The target is a bacterial DUF503 domain-containing protein, with this sequence: MVVVGAVKIELYIHGAQGLKEKRSVVKRVLNRLRENFPVSAAEVEDMDLHQKAVIACALVTNDKSHANSVLDKLVDYLVGTGLCEVGRASIELINL

The starting binder is an antibody Fv: VH: DVQLQQSGAELVRPGASVKLSCKASGYTFTKEVMHWVKQTPVHGLEWIGAIDPADGIQAYSQKFKGKATKTADKSSSTAYMELRSLTSEDSAVYYCTINLIPKTALDYWGQGTLVTVSS VL: DIVMTQSPKSMSMSVGERVTLSCKASENVRNYVSWYQQKPEQSPKLLIYGASNRHTGVPDRFTGSGSATDFTLTLSSVQAEDLADYYCGQAKGGFGTFGAGTKLELK

The predicted pose of the binder on its target:
Amino acid sequence: MVVVGAVKIELYIHGAQGLKEKRSVVKRVLNRLRENFPVSAAEVEDMDLHQKAVIACALVTNDKSHANSVLDKLVDYLVGTGLCEVGRASIELINL
Amino acid sequence: DVQLQQSGAELVRPGASVKLSCKASGYTFTKEVMHWVKQTPVHGLEWIGAIDPADGIQAYSQKFKGKATKTADKSSSTAYMELRSLTSEDSAVYYCTINLIPKTALDYWGQGTLVTVSS
Amino acid sequence: DIVMTQSPKSMSMSVGERVTLSCKASENVRNYVSWYQQKPEQSPKLLIYGASNRHTGVPDRFTGSGSATDFTLTLSSVQAEDLADYYCGQAKGGFGTFGAGTKLELK
């Protein structure tokens, strides 16, 4: 069984005064997620907003419970960094 | 064992600047974000901000933007916070702290540095 | 900013009594609430994270509960070593705020 777990996460970068500053924070966030979790990660929406971004992460596994657990821990980890405010996070599990 | 060893107490004059240090050991310094917290009897615990030592990206409470500047030196595993234009309201204990546990929490704290601003 | 309101401000107790401390958030913080103990001249010590999880080494008599906006810390049987200040903090808004604290004193 092939499971793709994905999460889409809204980020708020309060105090960012331009697109360069926002993108620097988002880049650091993406790198930390890739360093600590077995995921591919990217910014996917709101690329032109100075204080908001939407990122997505995905992983492949053979276990839905494992995928959900990893993505839940990933969201908790991101909240714990304090680098930005974490808004809505939407997890999906997809059977291939 | 995780340890955060902070610099010693500071007695400083109004208008001056002070630079506090926090030396980390027992974990990989660049893998965790470093946080700074102020404590006074009047306001209790106040989060100042954070720095990611991997690349120097900072977040801060709006109250402390412009007052506190954070840096990190990867080679010495040491975080720094400079407080500028000191007033009596800056007299406090300052902690460095990290979060290693998801869902989180500031789970390891330095011993604190007392800053006294006196005229 | 998310305001964390703690009550009571202080409480006098005898050893062995059951204590309940309150922390209320000004908006939904899900379960991103932590509780800290601080004894005189010491740094804060983490007790509870994720609203209800005991940190390593924290005795079973400490219980955290709640979600969304209403959180409690309960000591089932207060010991002399538990006399301290207790703070809650929220992480939903980036570790930005703590409660003002509750002082637990010996009667």

Binder residues carry H: for the heavy chain or L: for the light chain, numbered sequentially along each, and residues without a prefix belong to the target. All structures here are predicted, and every verdict on binding is computed from them rather than measured.

In the starting design, H:Asp52 forms salt bridges with Arg28 and Arg32 on a target helix, and H:Asp55 also pairs with Arg28. H:Val33, H:His35 and H:Asn99 meet the stretch from Gly80 to Leu83, where another helix ends in a loop. L:Tyr32 lies against Asp76 and Val79, and L:Lys92 pairs with Glu85 on a strand.

The first mutant is H:Glu32His/L:Phe95Tyr. H:Glu32 in CDR-H1 only grazes Arg32, while L:Phe95 in CDR-L3 rests on Gly80. When you put these into the binder, predicted affinity holds, and the starting design remains the running best. The histidine is equally peripheral and the tyrosine finds no stable contact, suggesting that the Gly80 packing contributes little.

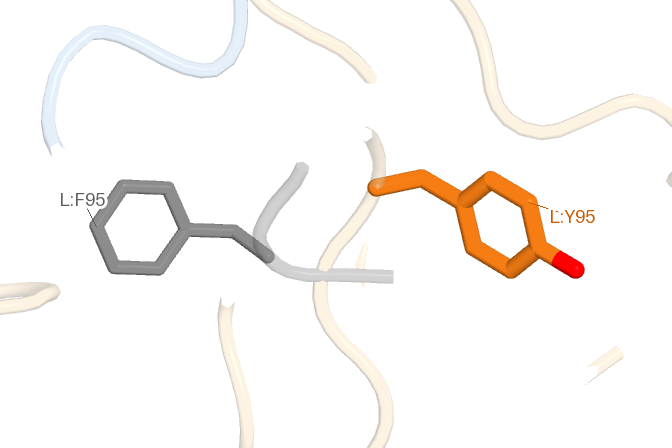
L:Phe95Tyr, with the old binder laid onto the new pose and no target residue near enough to draw; close-ups show old side chains gray, new ones orange and target residues blue. In every panel, a dashed line is a polar contact in that particular model; the text follows the consensus of the predictions, so the two can differ.

H:Ala54Thr/H:Asp55Gln changes CDR-H2, where the alanine brushes Arg28 and Arg32 and the aspartate pairs with Arg28. With these introduced, predicted affinity falls. The threonine hydrogen-bonds to Arg28, but the glutamine loses touch with the target. A neutral hydrogen bond may be poor compensation for a salt bridge.

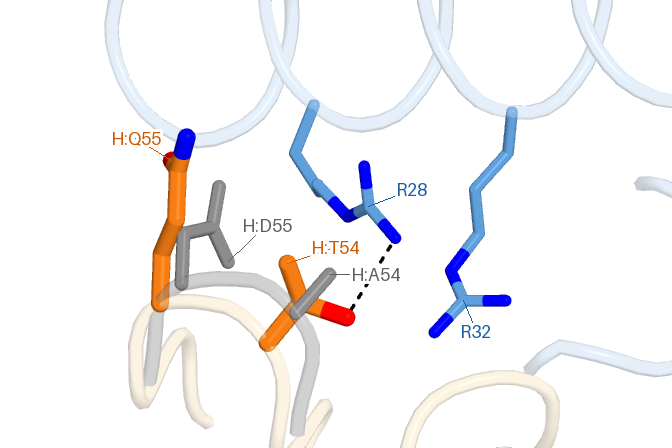
H:Ala54Thr/H:Asp55Gln with Arg28 and Arg32.

L:Gly94Gln/L:Phe95Tyr replaces a glycine at the fringe of Gly82 and the ring on Gly80. For predicted binding, this is likely a wash. The glutamine bonds to the His14 backbone and packs against His14, Cys84 and Glu85, while the tyrosine again lacks a partner. Heavy-chain contacts with Val25, Leu83 and Gly15 disappear, perhaps cancelling the gain.

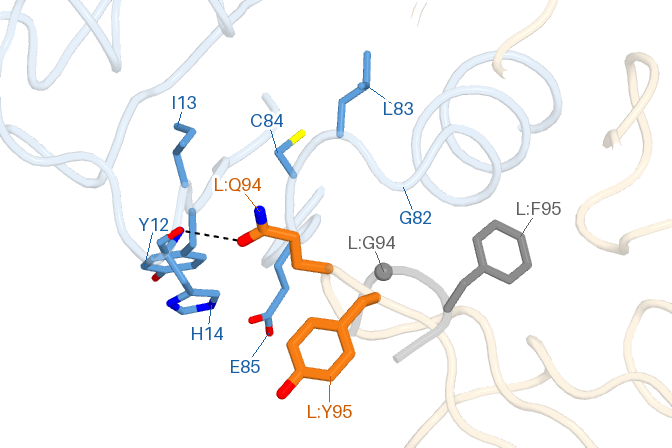
L:Gly94Gln/L:Phe95Tyr near His14, Cys84 and Glu85.

H:Ile57Val/H:Leu100Ser shrinks a CDR-H2 residue lying on Ser24, Val25 and Arg28, and a CDR-H3 residue with no lasting contact. Predicted binding under this pair is improved, making it the running best. The valine keeps the same partners, the serine stays off the target, and H:Lys103 gains a salt bridge to Asp76. CDR-H3 may have settled differently, though neither mutation can be credited alone.

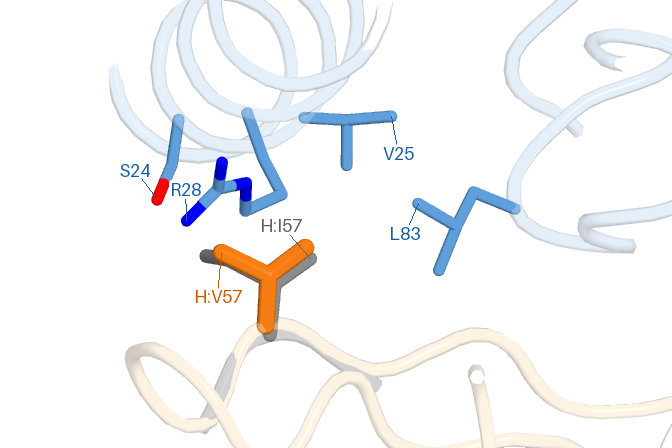
H:Ile57Val against Ser24, Val25 and Arg28.

H:Ala105Gly removes a methyl group from a CDR-H3 position that does not engage the target. The computed result is a gain over the running best, and the mutation is kept. The glycine makes no contact either. L:Lys92 trades a bond to the Val86 backbone for a salt bridge with Glu85, L:Glu27 comes close to that like-charged residue, and the H:Lys103 salt bridge is lost. These shifts do not clearly explain the gain.

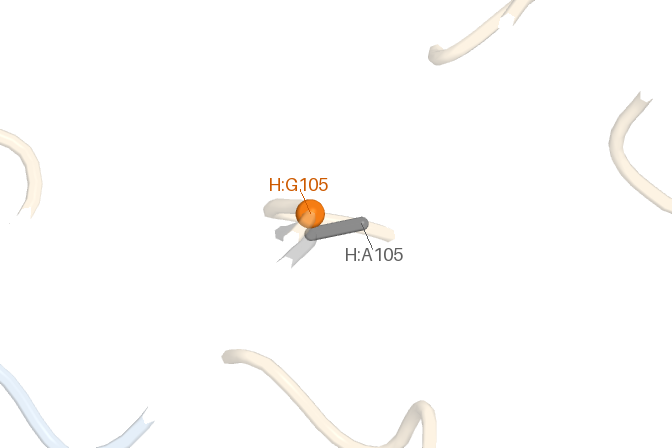
H:Ala105Gly, with no target residue near enough to draw.

Next is H:Ala59Val/L:Tyr32Arg. The alanine sits on Leu83, and the CDR-L1 tyrosine hydrogen-bonds to Asp76 while covering it and Val79. The prediction is a regression from the running best. The valine still meets Leu83, but H:Val57 loses Ser24. Despite its positive charge, the arginine leaves Asp76 and reaches the Val86 backbone, so the missing tyrosine bond is a plausible cost.

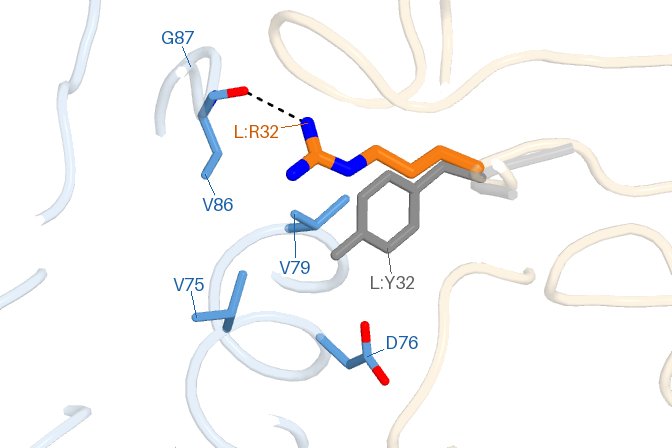
L:Tyr32Arg near Asp76, Val79 and Val86.

L:Arg30Tyr/L:Ala91Leu replaces a CDR-L1 arginine bonded to the backbone of Val86 and Gly87, and a CDR-L3 alanine just reaching Val79. When you make these mutations, predicted affinity falls sharply, and no reliable pose emerges. Tyrosine may be unable to reproduce the arginine's bonds, or leucine may crowd the interface.

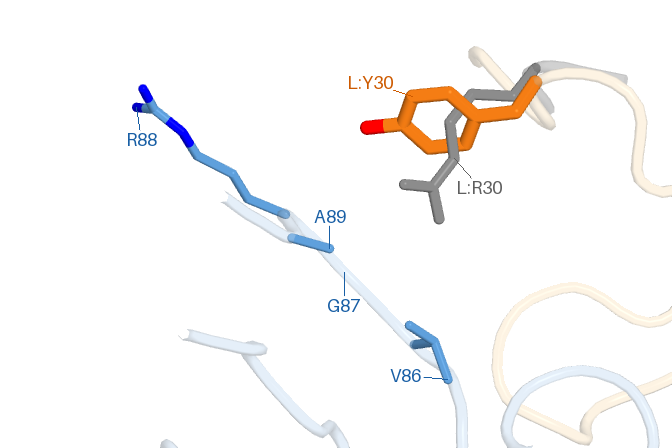
L:Arg30Tyr laid onto the earlier pose, beside Val86 and Gly87.

H:Val33Ile/H:Asn99Asp alters the valine on Thr81 and Leu83 and the CDR-H3 asparagine bonded to the Gly80 backbone. With these in place, modelled affinity drops steeply. The isoleucine keeps both partners, but the bond to Gly80 goes, as does that from H:His35 to Thr81. A new backbone bond between H:Pro102 and Tyr77 does not make up for them. Aspartate lacks asparagine's hydrogen-bond donor and probably suits the carbonyls at a helix end poorly.

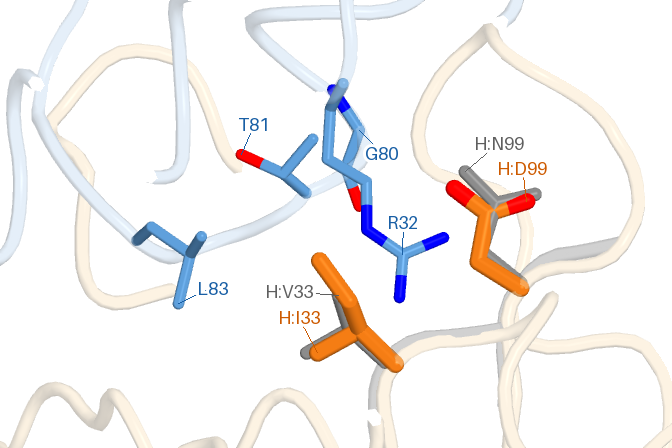
H:Val33Ile/H:Asn99Asp with Gly80, Thr81 and Leu83.

H:Asp52Tyr/H:Lys103Asn/L:Gly93Arg/L:Phe95Leu changes the aspartate bridging Arg28 and Arg32, the lysine resting on Asp76, a glycine skimming Glu85 and the ring on Gly80. This is likely a major setback for predicted binding. The complex cannot be modelled with confidence. Removing the aspartate's charge is a natural suspect, but this mutant cannot separate the causes.

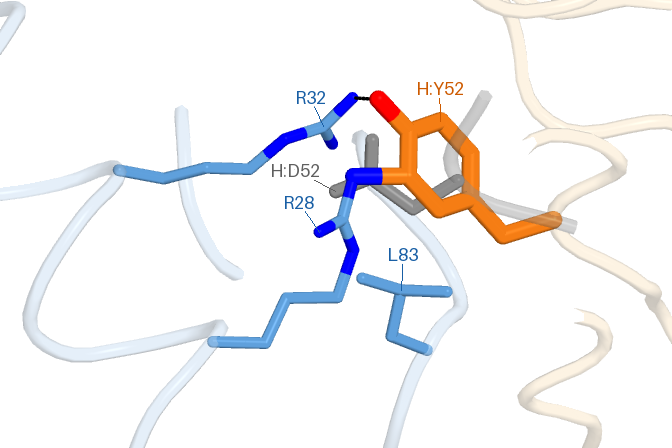
H:Asp52Tyr with Arg28, Arg32 and Leu83.

In H:Glu32Asn/H:Thr104Asn/L:His55Phe/L:Lys92Leu, the outgoing glutamate grazes Arg32, the threonine packs on Val79, the CDR-L2 histidine is clear of the target, and the lysine pairs with Glu85. Modelled binding under these mutations is improved, and all are carried forward. L:Leu92 makes a backbone-to-backbone hydrogen bond with Val86, and H:Lys103 regains its salt bridge to Asp76. The asparagines touch only lightly and the phenylalanine has no steady partner. A closer fit to the strand may outweigh the lost Glu85 pairing, although no mutation is isolated.

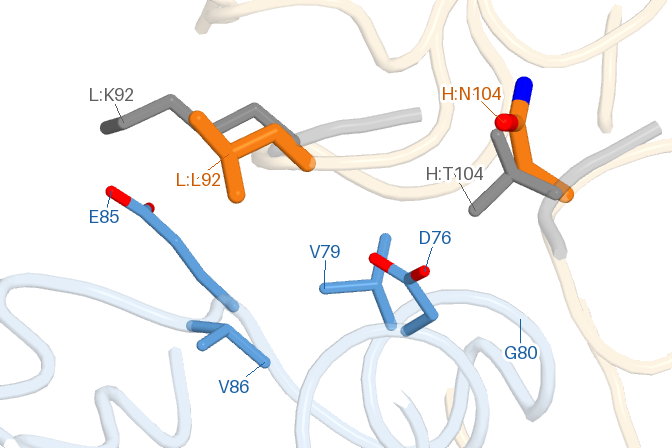
L:Lys92Leu/H:Thr104Asn near Val79, Gly80, Glu85 and Val86.

H:Lys31Arg/H:Asn32Gln/H:Val57Met/H:Pro102Gly lengthens two CDR-H1 residues beside Arg32 and the valine on Ser24, Val25 and Arg28, and replaces a proline brushing Asp76 and Tyr77. The computed result is a large loss relative to the running best. The arginine keeps the backbone bond to Arg32 and adds a bond to Asn36, while the methionine loses Ser24. Such modest changes hardly explain the drop, though losing proline may loosen CDR-H3.

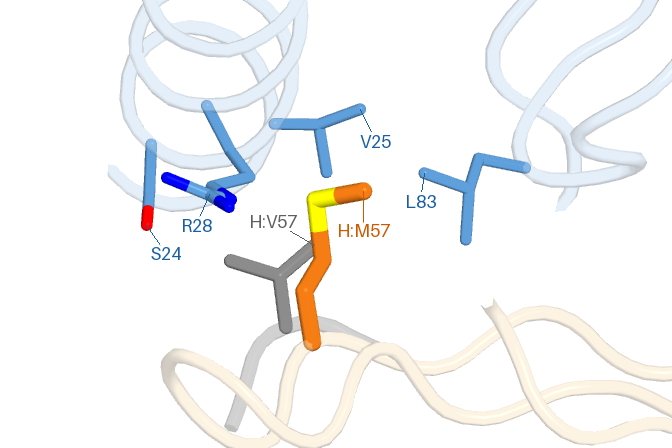
H:Val57Met beside Ser24, Val25 and Arg28.

H:Asn99Leu changes only the asparagine bonded to the Gly80 backbone. The prediction is a severe regression from the running best. Leucine packs there without a hydrogen bond, and both the H:Lys103 contact with Asp76 and the L:Leu92 bond to Val86 vanish. Since neither leucine nor aspartate offers a side-chain donor, the amide probably anchors this region.

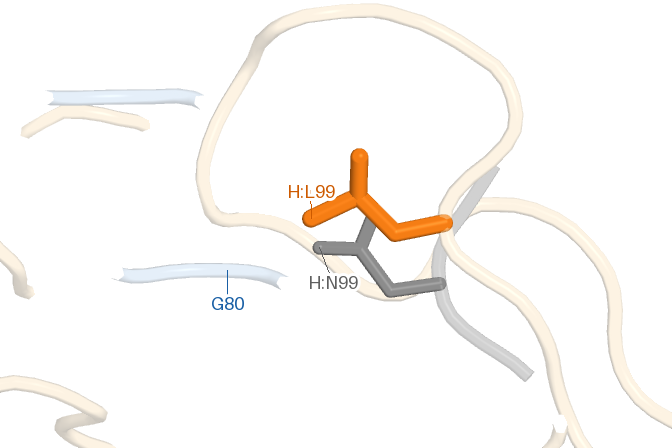
H:Asn99Leu beside Gly80.

H:Asp52Tyr now appears alone, replacing the partner of Arg28 and Arg32. When you put it into the binder, predicted affinity plunges and no dependable pose is found. This mutation is therefore sufficient for a large loss, presumably because a bulky neutral ring cannot stand in for a compact carboxylate between arginines.

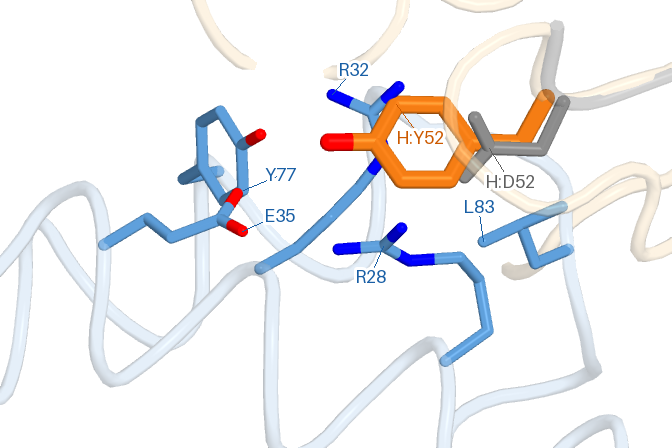
H:Asp52Tyr laid onto the earlier pose, near Arg28 and Arg32.

L:Phe95Leu replaces a ring that by now only skims Gly82 and Glu85. With it introduced, predicted affinity falls, even though the leucine packs against His14. Tyrosine was tolerated in earlier mutants, so an aromatic ring may matter for supporting CDR-L3 more than for touching the target.

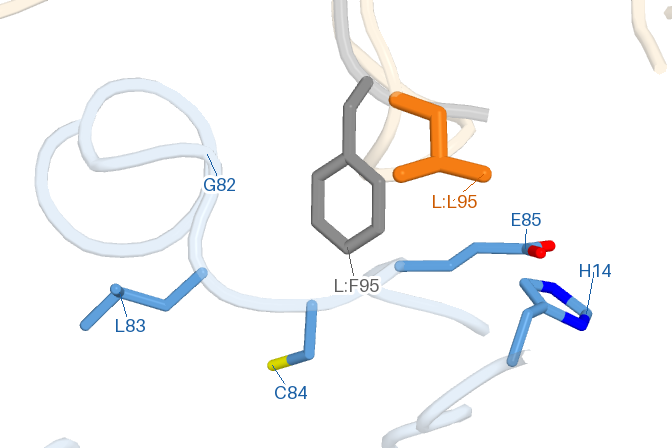
L:Phe95Leu near His14, Gly82 and Glu85.

H:Pro53His/L:Ala91Thr/L:Gly93Met/L:Phe95Met changes residues in glancing contact with Arg32, Val79, Glu85 and Gly82. It is likely a serious setback for modelled binding. With no trustworthy pose, the cause is uncertain, but replacing proline and glycine could reshape CDR-H2 and CDR-L3.

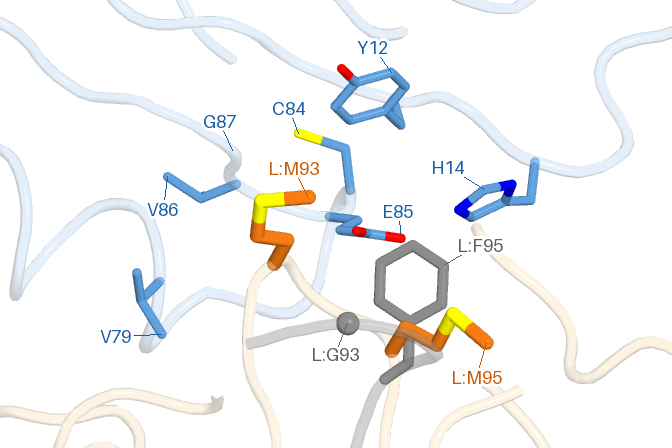
L:Gly93Met/L:Phe95Met laid onto the earlier pose, near His14 and Glu85.

H:Lys31Leu/H:Asn104Gln/L:Tyr32Trp/L:Leu92Val replaces the lysine whose backbone bonds to Arg32, the asparagine near Gly80, the tyrosine on Asp76 and Val79, and the leucine bonded to Val86. Predicted binding under this set is badly impaired. The Arg32 bond survives, and tryptophan still bonds to Asp76 while packing on Val75 and Val79. The glutamine drifts clear, however, and the valine loses the Val86 backbone bond, which may account for part of the loss.

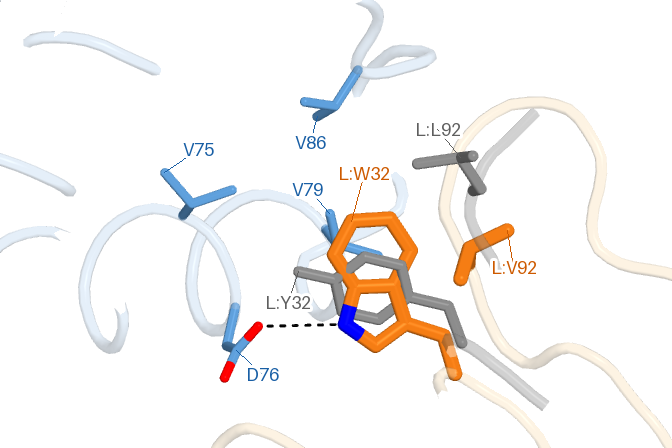
L:Tyr32Trp/L:Leu92Val with Val75, Asp76, Val79 and Val86.

H:Thr30Tyr/H:Lys103Tyr/L:Tyr32His/L:Phe95His changes a threonine bonded through its backbone to Arg32, both partners of Asp76, and the ring near Gly82 and Glu85. The computed result is a heavy loss relative to the running best, with no credible pose. Disturbing both contacts with Asp76 at once is one possible reason.

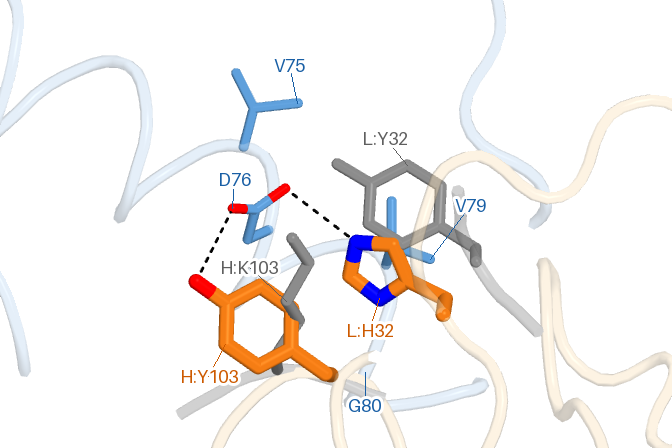
L:Tyr32His/H:Lys103Tyr near Asp76 and Val79.

The best design overall carries H:Glu32Asn/H:Ile57Val/H:Leu100Ser/H:Thr104Asn/H:Ala105Gly/L:His55Phe/L:Lys92Leu. It has a confidently modelled interface and is predicted to bind far better than the start.

Its sequence is: VH: DVQLQQSGAELVRPGASVKLSCKASGYTFTKNVMHWVKQTPVHGLEWIGAIDPADGVQAYSQKFKGKATKTADKSSSTAYMELRSLTSEDSAVYYCTINSIPKNGLDYWGQGTLVTVSS VL: DIVMTQSPKSMSMSVGERVTLSCKASENVRNYVSWYQQKPEQSPKLLIYGASNRFTGVPDRFTGSGSATDFTLTLSSVQAEDLADYYCGQALGGFGTFGAGTKLELK

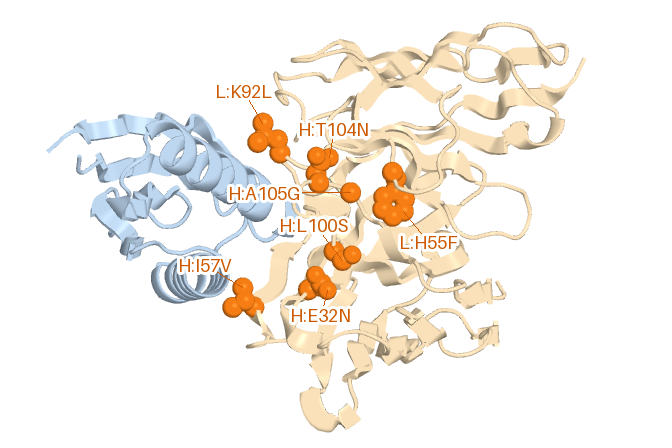
The final complex, with the target pale blue, the binder pale orange and side chains that differ from the start as orange spheres.

The predictions favor a binder that meets Arg28 and Arg32 with a compact acid at H:52 and offers the Gly80 backbone an amide from H:99. Single mutations support these two most directly. Combined mutants also suggest keeping H:Asp55 beside Arg28, H:Lys103 and L:Tyr32 on Asp76, and the backbone bond from L:Leu92 to Val86. Small nonpolar side chains at H:33, H:57 and H:59 cover Leu83 and the helix around Val25, while H:His35 bonds to the Thr81 backbone.

Away from these anchors, the predictions favor glycine at H:105 and an aromatic ring at L:95. They argue against trading polar anchors for hydrophobic bulk and, less certainly, against replacing loop prolines or enlarging several tightly placed residues at once.